Burying an oily patch is harder when charged groups lie beside it, because a binder must cover the one without leaving the others stranded away from water. That was the problem posed by this site on a DUF2787 domain-containing protein from Aeromonas, where helices, strands and loops bring leucines and aromatic rings together with acidic side chains.

The target sequence: MTIPFQAEGQLLPVSPWLKSQLAEMVSQQRINLEPLTALTFRFNDPNYSATQGGYHPVEIRLVRGLNGWLFDTITDFSYQGYGDWAELNKELDFDFLSPEFTHIYLGVLEHDDAIELYQLWELNFQSYCQINAFQTSLTTA

The starting design, a 72-residue minibinder: QTNLEFLKGFLDLVKRGASDANEQPFILRKFKEEFADSGNKEADAIIEEAKILIEELAKERAKAGNKIPEFP

Structure prediction before any mutation:
């Protein structure tokens, strides 16, 4: 099974690997895409905590467009603060449809900076998936 | 200055190992660009401390011999 992604309009260099990874998750869940308008993929390290560290949670959201599925957001979260005061916040937010690309400490990124940071992020994410760092889930609407 | 507070937050993140290691040099470069002509000696000191810590983290990961997971 594949996800019929829209061929044009991609603002960041999302790799074929990432698209195939998401398609595999849909296939593993035996999901019928036809009635659906949104897919939310979550990647969580069950051992991630503010005190012990670990792999940052990731959320990838797709929405159905006129000519296929589109990336809506790719979001990476981290704990901010210490101990009992630590809160899980968006660290990186790649919002493809607004569009707006942000890092918690840099603010809104220029497009060329967002491309560079996205490429670094995806290389890390791929490495973490290769070592099976995450438990995964998929929510549909 | 709000940008100085963000830089301080970034240094704290580096100290806790809370940011992705290969993203840290990118973020530091953006702060270097932001403060390059500012004359802000406090920012310059923070940037240098962050640089040293990021380099030490990279050395420790290389010495481990395995791909090292990113720390938050």

Every structure and outcome here reflects a computer prediction of the interface, and none was measured in a lab. Each candidate was made from the best design so far and compared with it, and all changes were to the binder.

## Candidate 1: E23K and F26H

Both changes fell in the binder's second helix. E23 had rested against the target's L117, close to the like charge of its E91, while F26 lay across target residues D113, E116, L117 and L120. Together, the changes were predicted to make the design bind worse.

The candidate could not be placed on the target with confidence. A smaller, more polar histidine may have covered the leucines poorly, but the lysine could also have contributed. The starting design stayed.

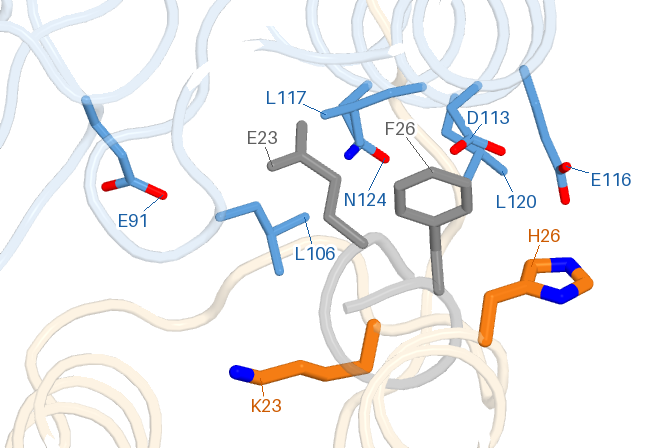
E23K and F26H are overlaid on the earlier pose, with old side chains in gray, new ones in orange, and target residues including E91, L117 and L120 in blue. In every panel, a dashed line is a polar contact in that particular model; some don't hold up in repeat predictions, and the text doesn't count them.

## Candidate 2: R16K and P72Q

R16, in the binder's first helix, had leaned on target Y82, and P72, at the tip of its tail, had grazed target G53. The double mutant was expected to bind about as avidly as the starting design.

K16 hydrogen-bonded to the backbone of target G81, and Q72 found no lasting partner. Elsewhere, binder N22 settled against target N124, and binder I68 against target Y55 and Y128. The new contacts brought no clear advantage, and neither change was kept.

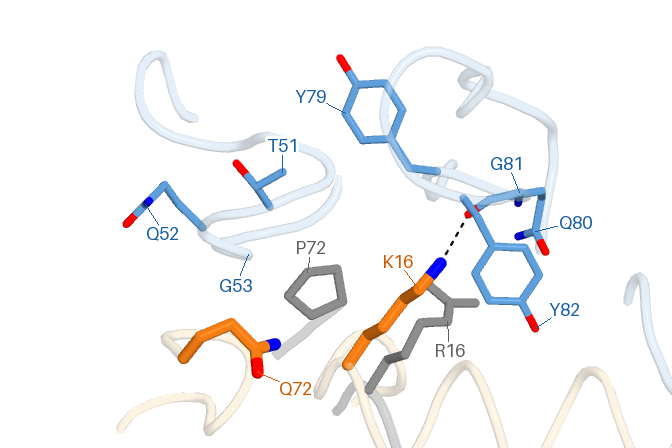
R16K and P72Q are shown with target residues including G53, G81 and Y82.

## Candidate 3: E34R and E70K

Two binder glutamates became positively charged. E34, in the second helix, had made no consistent contact, and E70, in the tail, had only brushed target Y55. The pair was predicted to be strongly affinity-enhancing.

R34 lay against target L106 and hydrogen-bonded to its backbone, a double role that suits arginine's long stem and polar tip. K70 skimmed target Q52 and G54, and binder I68 gained packing against target Y55. Added positive charge may also have suited this acidic site, though neither change was tested alone here. Both were carried forward.

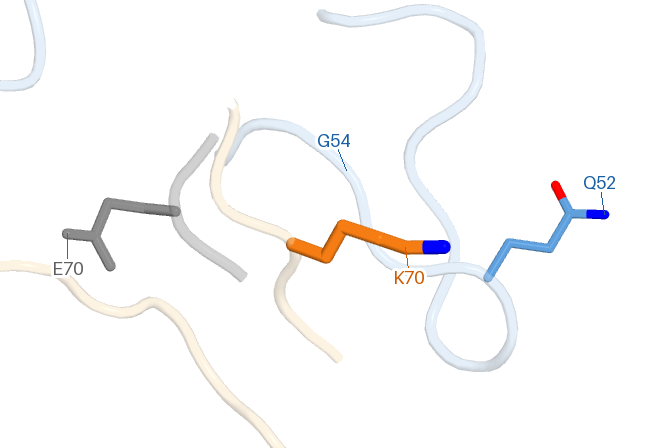
E70K is shown beside target Q52 and G54, with the old binder overlaid on the new pose.

## Candidate 4: R34Y

Tyrosine replaced the arginine that had both packed against target L106 and bonded to its backbone. In the prediction, this made the design bind worse.

Y34 held no stable contact, although binder D12 gained one with target Y82. A rigid ring probably could not follow arginine's flexible path to the backbone, which suggests that the arginine had been useful in its own right. R34 stayed.

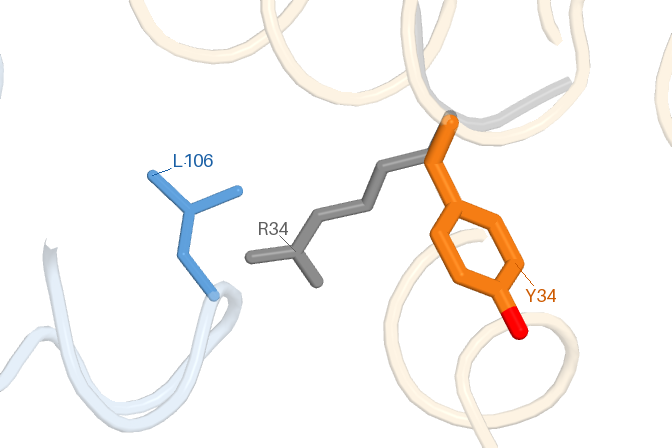
R34Y is shown with target L106.

## Candidate 5: R29I and F31D

In the second helix, R29 had formed a salt bridge with target E116, and F31 had sat against the target's Y105 and L106 patch. This mutant was expected to bind far less avidly than the best design so far.

No reliable bound arrangement emerged. Isoleucine cannot form a salt bridge, and aspartate is costly to bury against a leucine, so either change or both could have been responsible. Both were dropped.

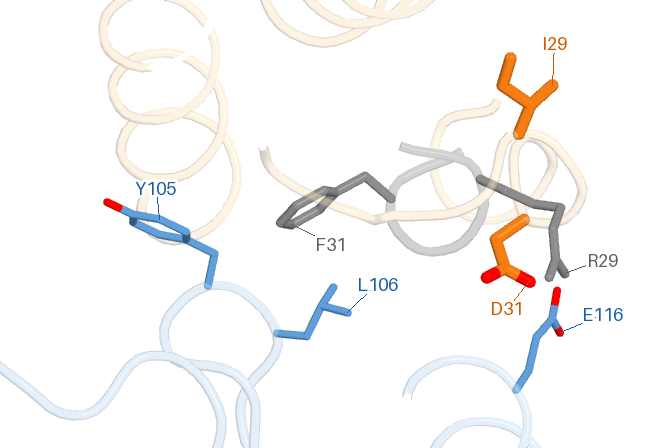
R29I and F31D are overlaid on the earlier pose beside target Y105, L106 and E116.

## Candidate 6: F10V and F26H

F10, in the first helix, had touched target Y105, while F26 had covered the target helix around L117 and L120. Replacing both was predicted to reduce affinity sharply.

Again the binder's position was uncertain, plausibly because both changes took away hydrophobic surface. F26H had now appeared in two poorer candidates, but always with a partner, so its own effect remained unresolved. Both phenylalanines stayed.

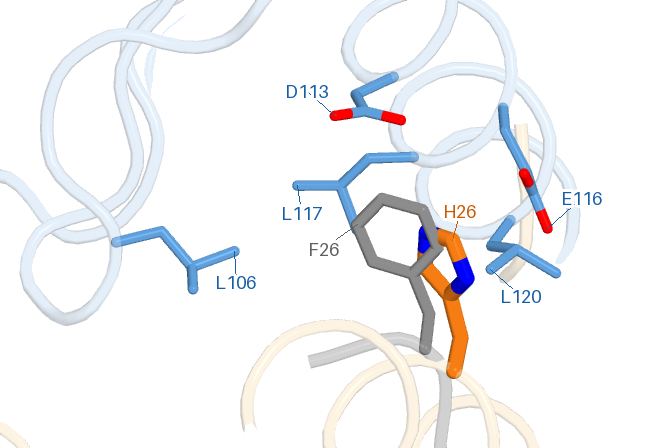
F26H is overlaid on the earlier pose among target L106, D113, E116, L117 and L120.

## Candidate 7: N22D and P69Q

N22, early in the second helix, had hydrogen-bonded to target N124, and P69, in the tail, had nestled against target Y55 and Y128. The changes made no real difference to predicted binding.

D22 only grazed target L120 and N124, Q69 only brushed target Y55, and binder E23 lost a hydrogen bond to target N124. The contacts do not explain why these losses cost so little. Neither change was kept.

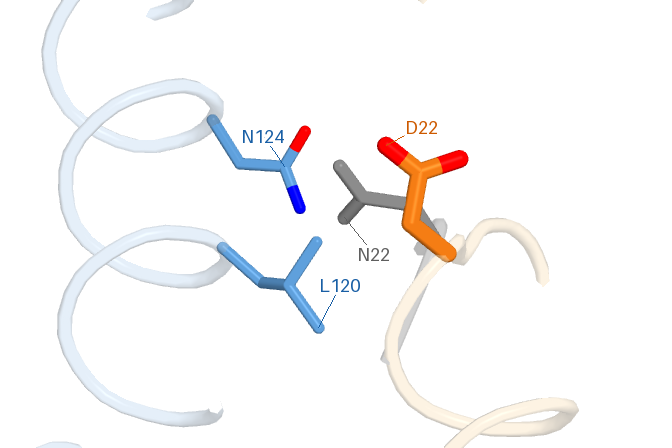
N22D is shown with target L120 and N124.

## Candidate 8: F10Y

This change added a hydroxyl to the first-helix ring that had rested on target Y105. The mutant was expected to bind less avidly than the best design so far.

Y10 still met target Y105. Binder E23 switched its hydrogen bond from target N124 to H103, and binder F26 gained contact with target L106. The hydroxyl may have been awkward to bury, but the contacts gave no clear cause. F10 stayed.

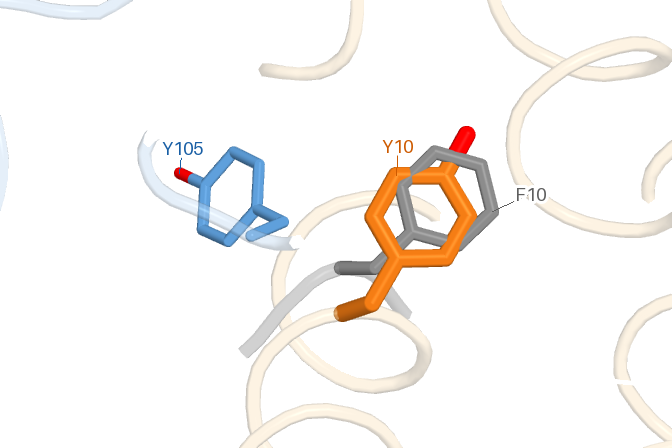
F10Y is shown with target Y105.

## Candidate 9: L13A

L13, another first-helix residue against target Y105, was trimmed to alanine. The change was predicted to be strongly affinity-enhancing.

A13 still reached target Y105, while binder F6 spread onto target L106 and G107 and binder N22 hydrogen-bonded to target Y128. The binder's E23, F26 and I27 lost their respective links to target N124, L120 and H103. The smaller side chain may have let the first helix settle more comfortably around the tyrosine. A13 was carried forward.

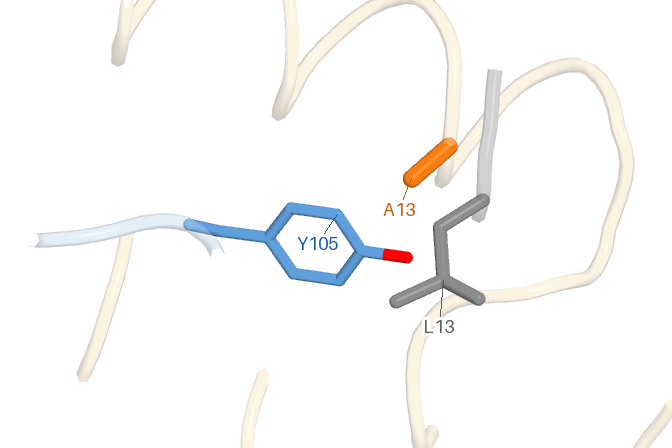
L13A is shown with target Y105.

## Candidate 10: S19W and F31W

S19, in the loop between the first two helices, had lightly touched target Y105, and F31 had pressed against target L106. The two tryptophans were predicted to make the design bind worse.

W19 found no steady partner, whereas W31 packed against target Y105 and L106 and bonded to the Y105 backbone. Despite some gains elsewhere, binder N22 and E23 lost hydrogen bonds, and binder K30 lost a salt bridge to target E116. Extra bulk at either position may have disturbed these polar pairings. Neither change was kept.

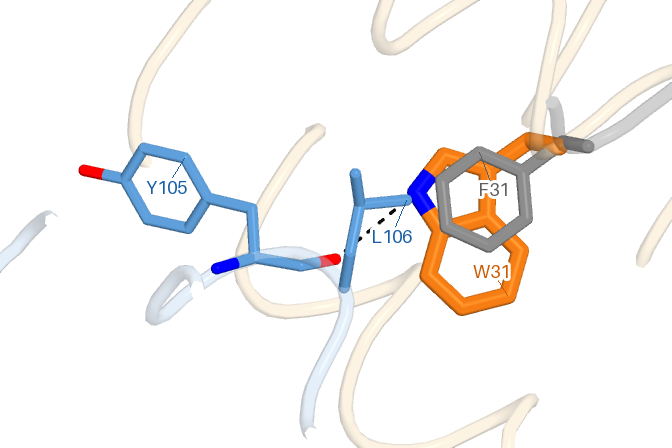
F31W is shown with target Y105 and L106.

## Candidate 11: F31R

Here F31 alone was changed, trading the ring against target L106 for a charged side chain. The mutant was expected to bind far less avidly than the best design so far.

R31 still touched target L106, and binder F6 and D20 gained contacts, but the same polar pairings disappeared as in the previous candidate. Arginine probably paid heavily to put its charge in an oily spot, even on a target with acidic residues nearby. F31 stayed.

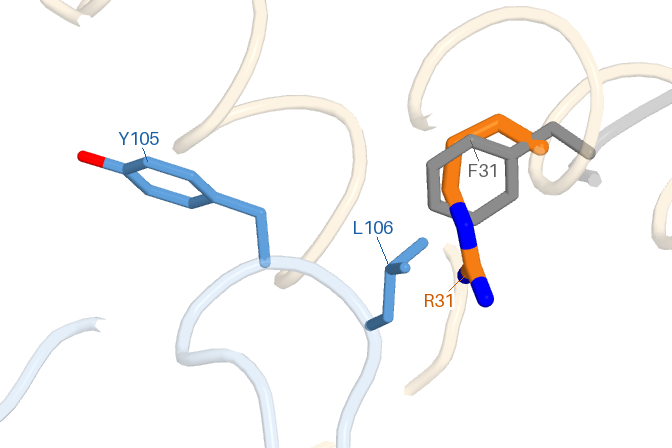
F31R is shown with target Y105 and L106.

## Candidate 12: F6Y

F6, in the first helix, had lain over target Y105, L106 and G107. Changing it to tyrosine was predicted to be roughly affinity-neutral.

Y6 kept the same neighbours. Its hydroxyl may have stayed within reach of water, which would explain why the same substitution mattered less here than at binder position 10. The change was not kept.

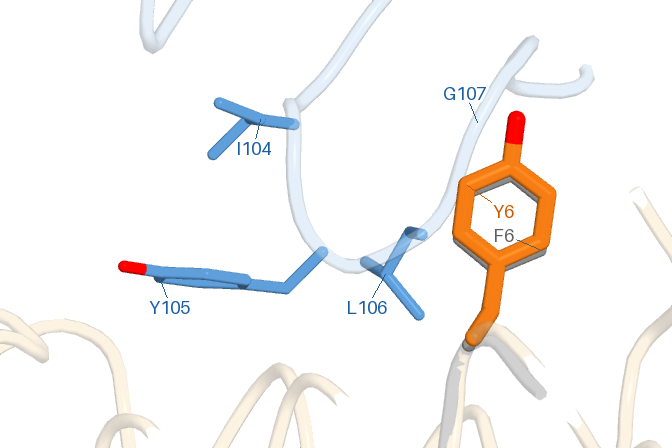
F6Y is shown with target I104, Y105, L106 and G107.

## Candidate 13: K30H

K30, in the second helix, had lain along target L106 and D113 and formed salt bridges with target D113 and E116. Histidine was predicted to make the design bind far worse.

H30 kept the packing and hydrogen-bonded to target D113, but the salt bridges were gone. Histidine is shorter and mostly uncharged at neutral pH, so the likely loss was a positive charge that could reach the acids. K30 stayed.

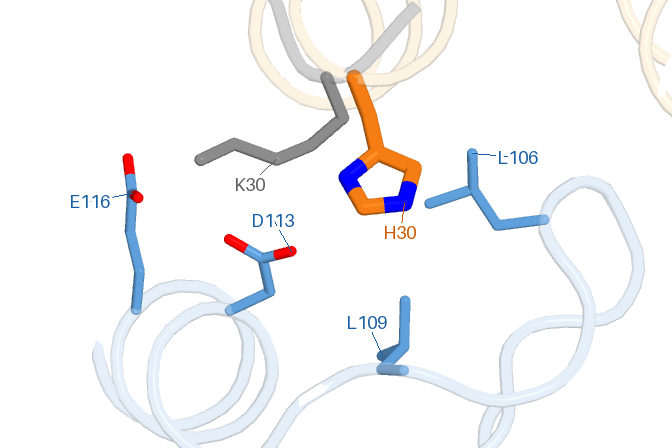
K30H is shown with target L106, L109, D113 and E116.

## Candidate 14: D20P and E23F

D20, in the loop before the second helix, had grazed target E91. Binder E23 had sat near that same acid while hydrogen-bonding to target H103. The double mutant was expected to bind more avidly than the best design so far.

F23 nestled among target L92, H103, L117, L120 and W121, while P20 just brushed target N124. Other contacts shifted: binder R16 gained a hydrogen bond to target Y105, for example, and binder K30 lost its bridge to target E116. Filling a largely hydrophobic pocket while easing charge repulsion is a plausible explanation, though proline may also have helped by stiffening the loop. Both changes were carried forward.

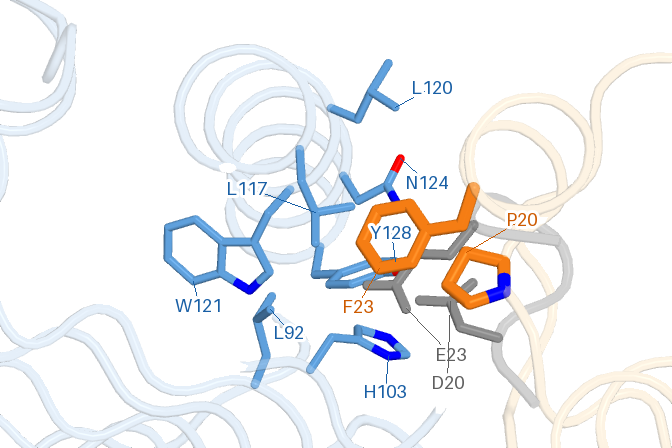
D20P and E23F are shown with target residues including L92, H103, L117, L120, W121 and N124.

## Candidate 15: R29M and K30Y

These second-helix neighbours had formed salt bridges, R29 with target E116 and K30 with target D113, and K30 had also touched target L106. Replacing them was predicted to be strongly affinity-reducing.

The prediction settled on no dependable placement. Neither new side chain carries a charge, so lost attraction to the acids was a likely cause, in line with K30H. The share due to R29M was unknown, and both changes were dropped.

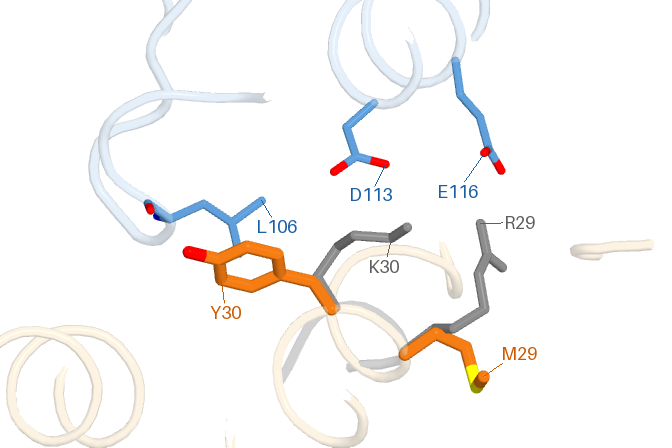
R29M and K30Y are overlaid on the earlier pose beside target L106, D113 and E116.

## Candidate 16: K70W

By this stage K70, in the binder's tail, lay against target G54 and Y55. Swapping it for tryptophan made predicted binding worse.

W70 only skimmed target N124 and Y128, and binder I68 lost its hold on target Y55 and S127. The bulky ring seemed to have displaced the tail, at a cost that new contacts from binder D12, R16 and I27 did not repay. K70 stayed.

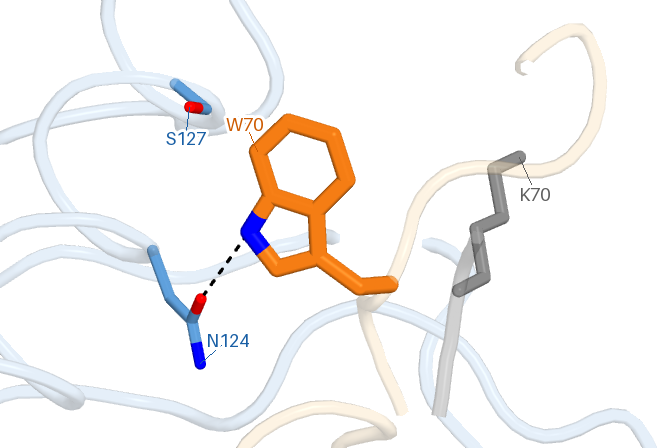
K70W is shown near target N124 and S127, with the old binder overlaid on the new pose.

## What this target wants from a binder

The best design overall was candidate 14, which carried L13A, D20P, E23F, E34R and E70K. Its interface was modelled with confidence, and it was predicted to bind far better than the starting design.

Its sequence: QTNLEFLKGFLDAVKRGASPANFQPFILRKFKERFADSGNKEADAIIEEAKILIEELAKERAKAGNKIPKFP

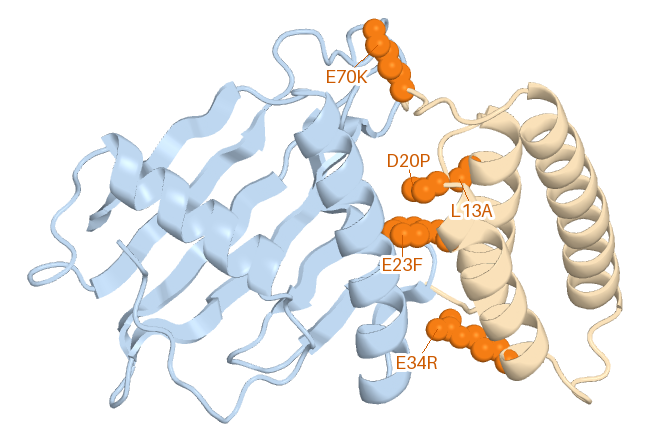
The whole final complex is shown with the target in pale blue, the binder in pale orange, and side chains that differ from the start as orange spheres.

The predictions favored a second helix that met oil with oil and acid with base. Binder F23 filled the pocket around target L92 and W121, binder F26 covered target L117 and L120, and binder I27 and F31 lay against target L106. Beside them, the binder's long, positive R29 and K30 paired with target E116 and D113, and its R34 reached the backbone of target L106. Single changes supported F31, K30 and R34, while the case for F23, F26 and R29 rested on paired changes and contacts.

Around target Y105, the predictions favored phenylalanine at binder position 10 and a small alanine at 13, with either phenylalanine or tyrosine at 6. The binder's tail, through I68, K70, F71 and P72, lay along the target loop around Y55 and the helix around Y128, where lysine suited position 70 better than tryptophan.

They argued against charge at binder position 31, loss of the positive charge at 30, tyrosine at 10 or 34, and a bulky ring at 70. More tentatively, they disfavored histidine at 26, tryptophans at 19 and 31 together, and acidic side chains facing target E91.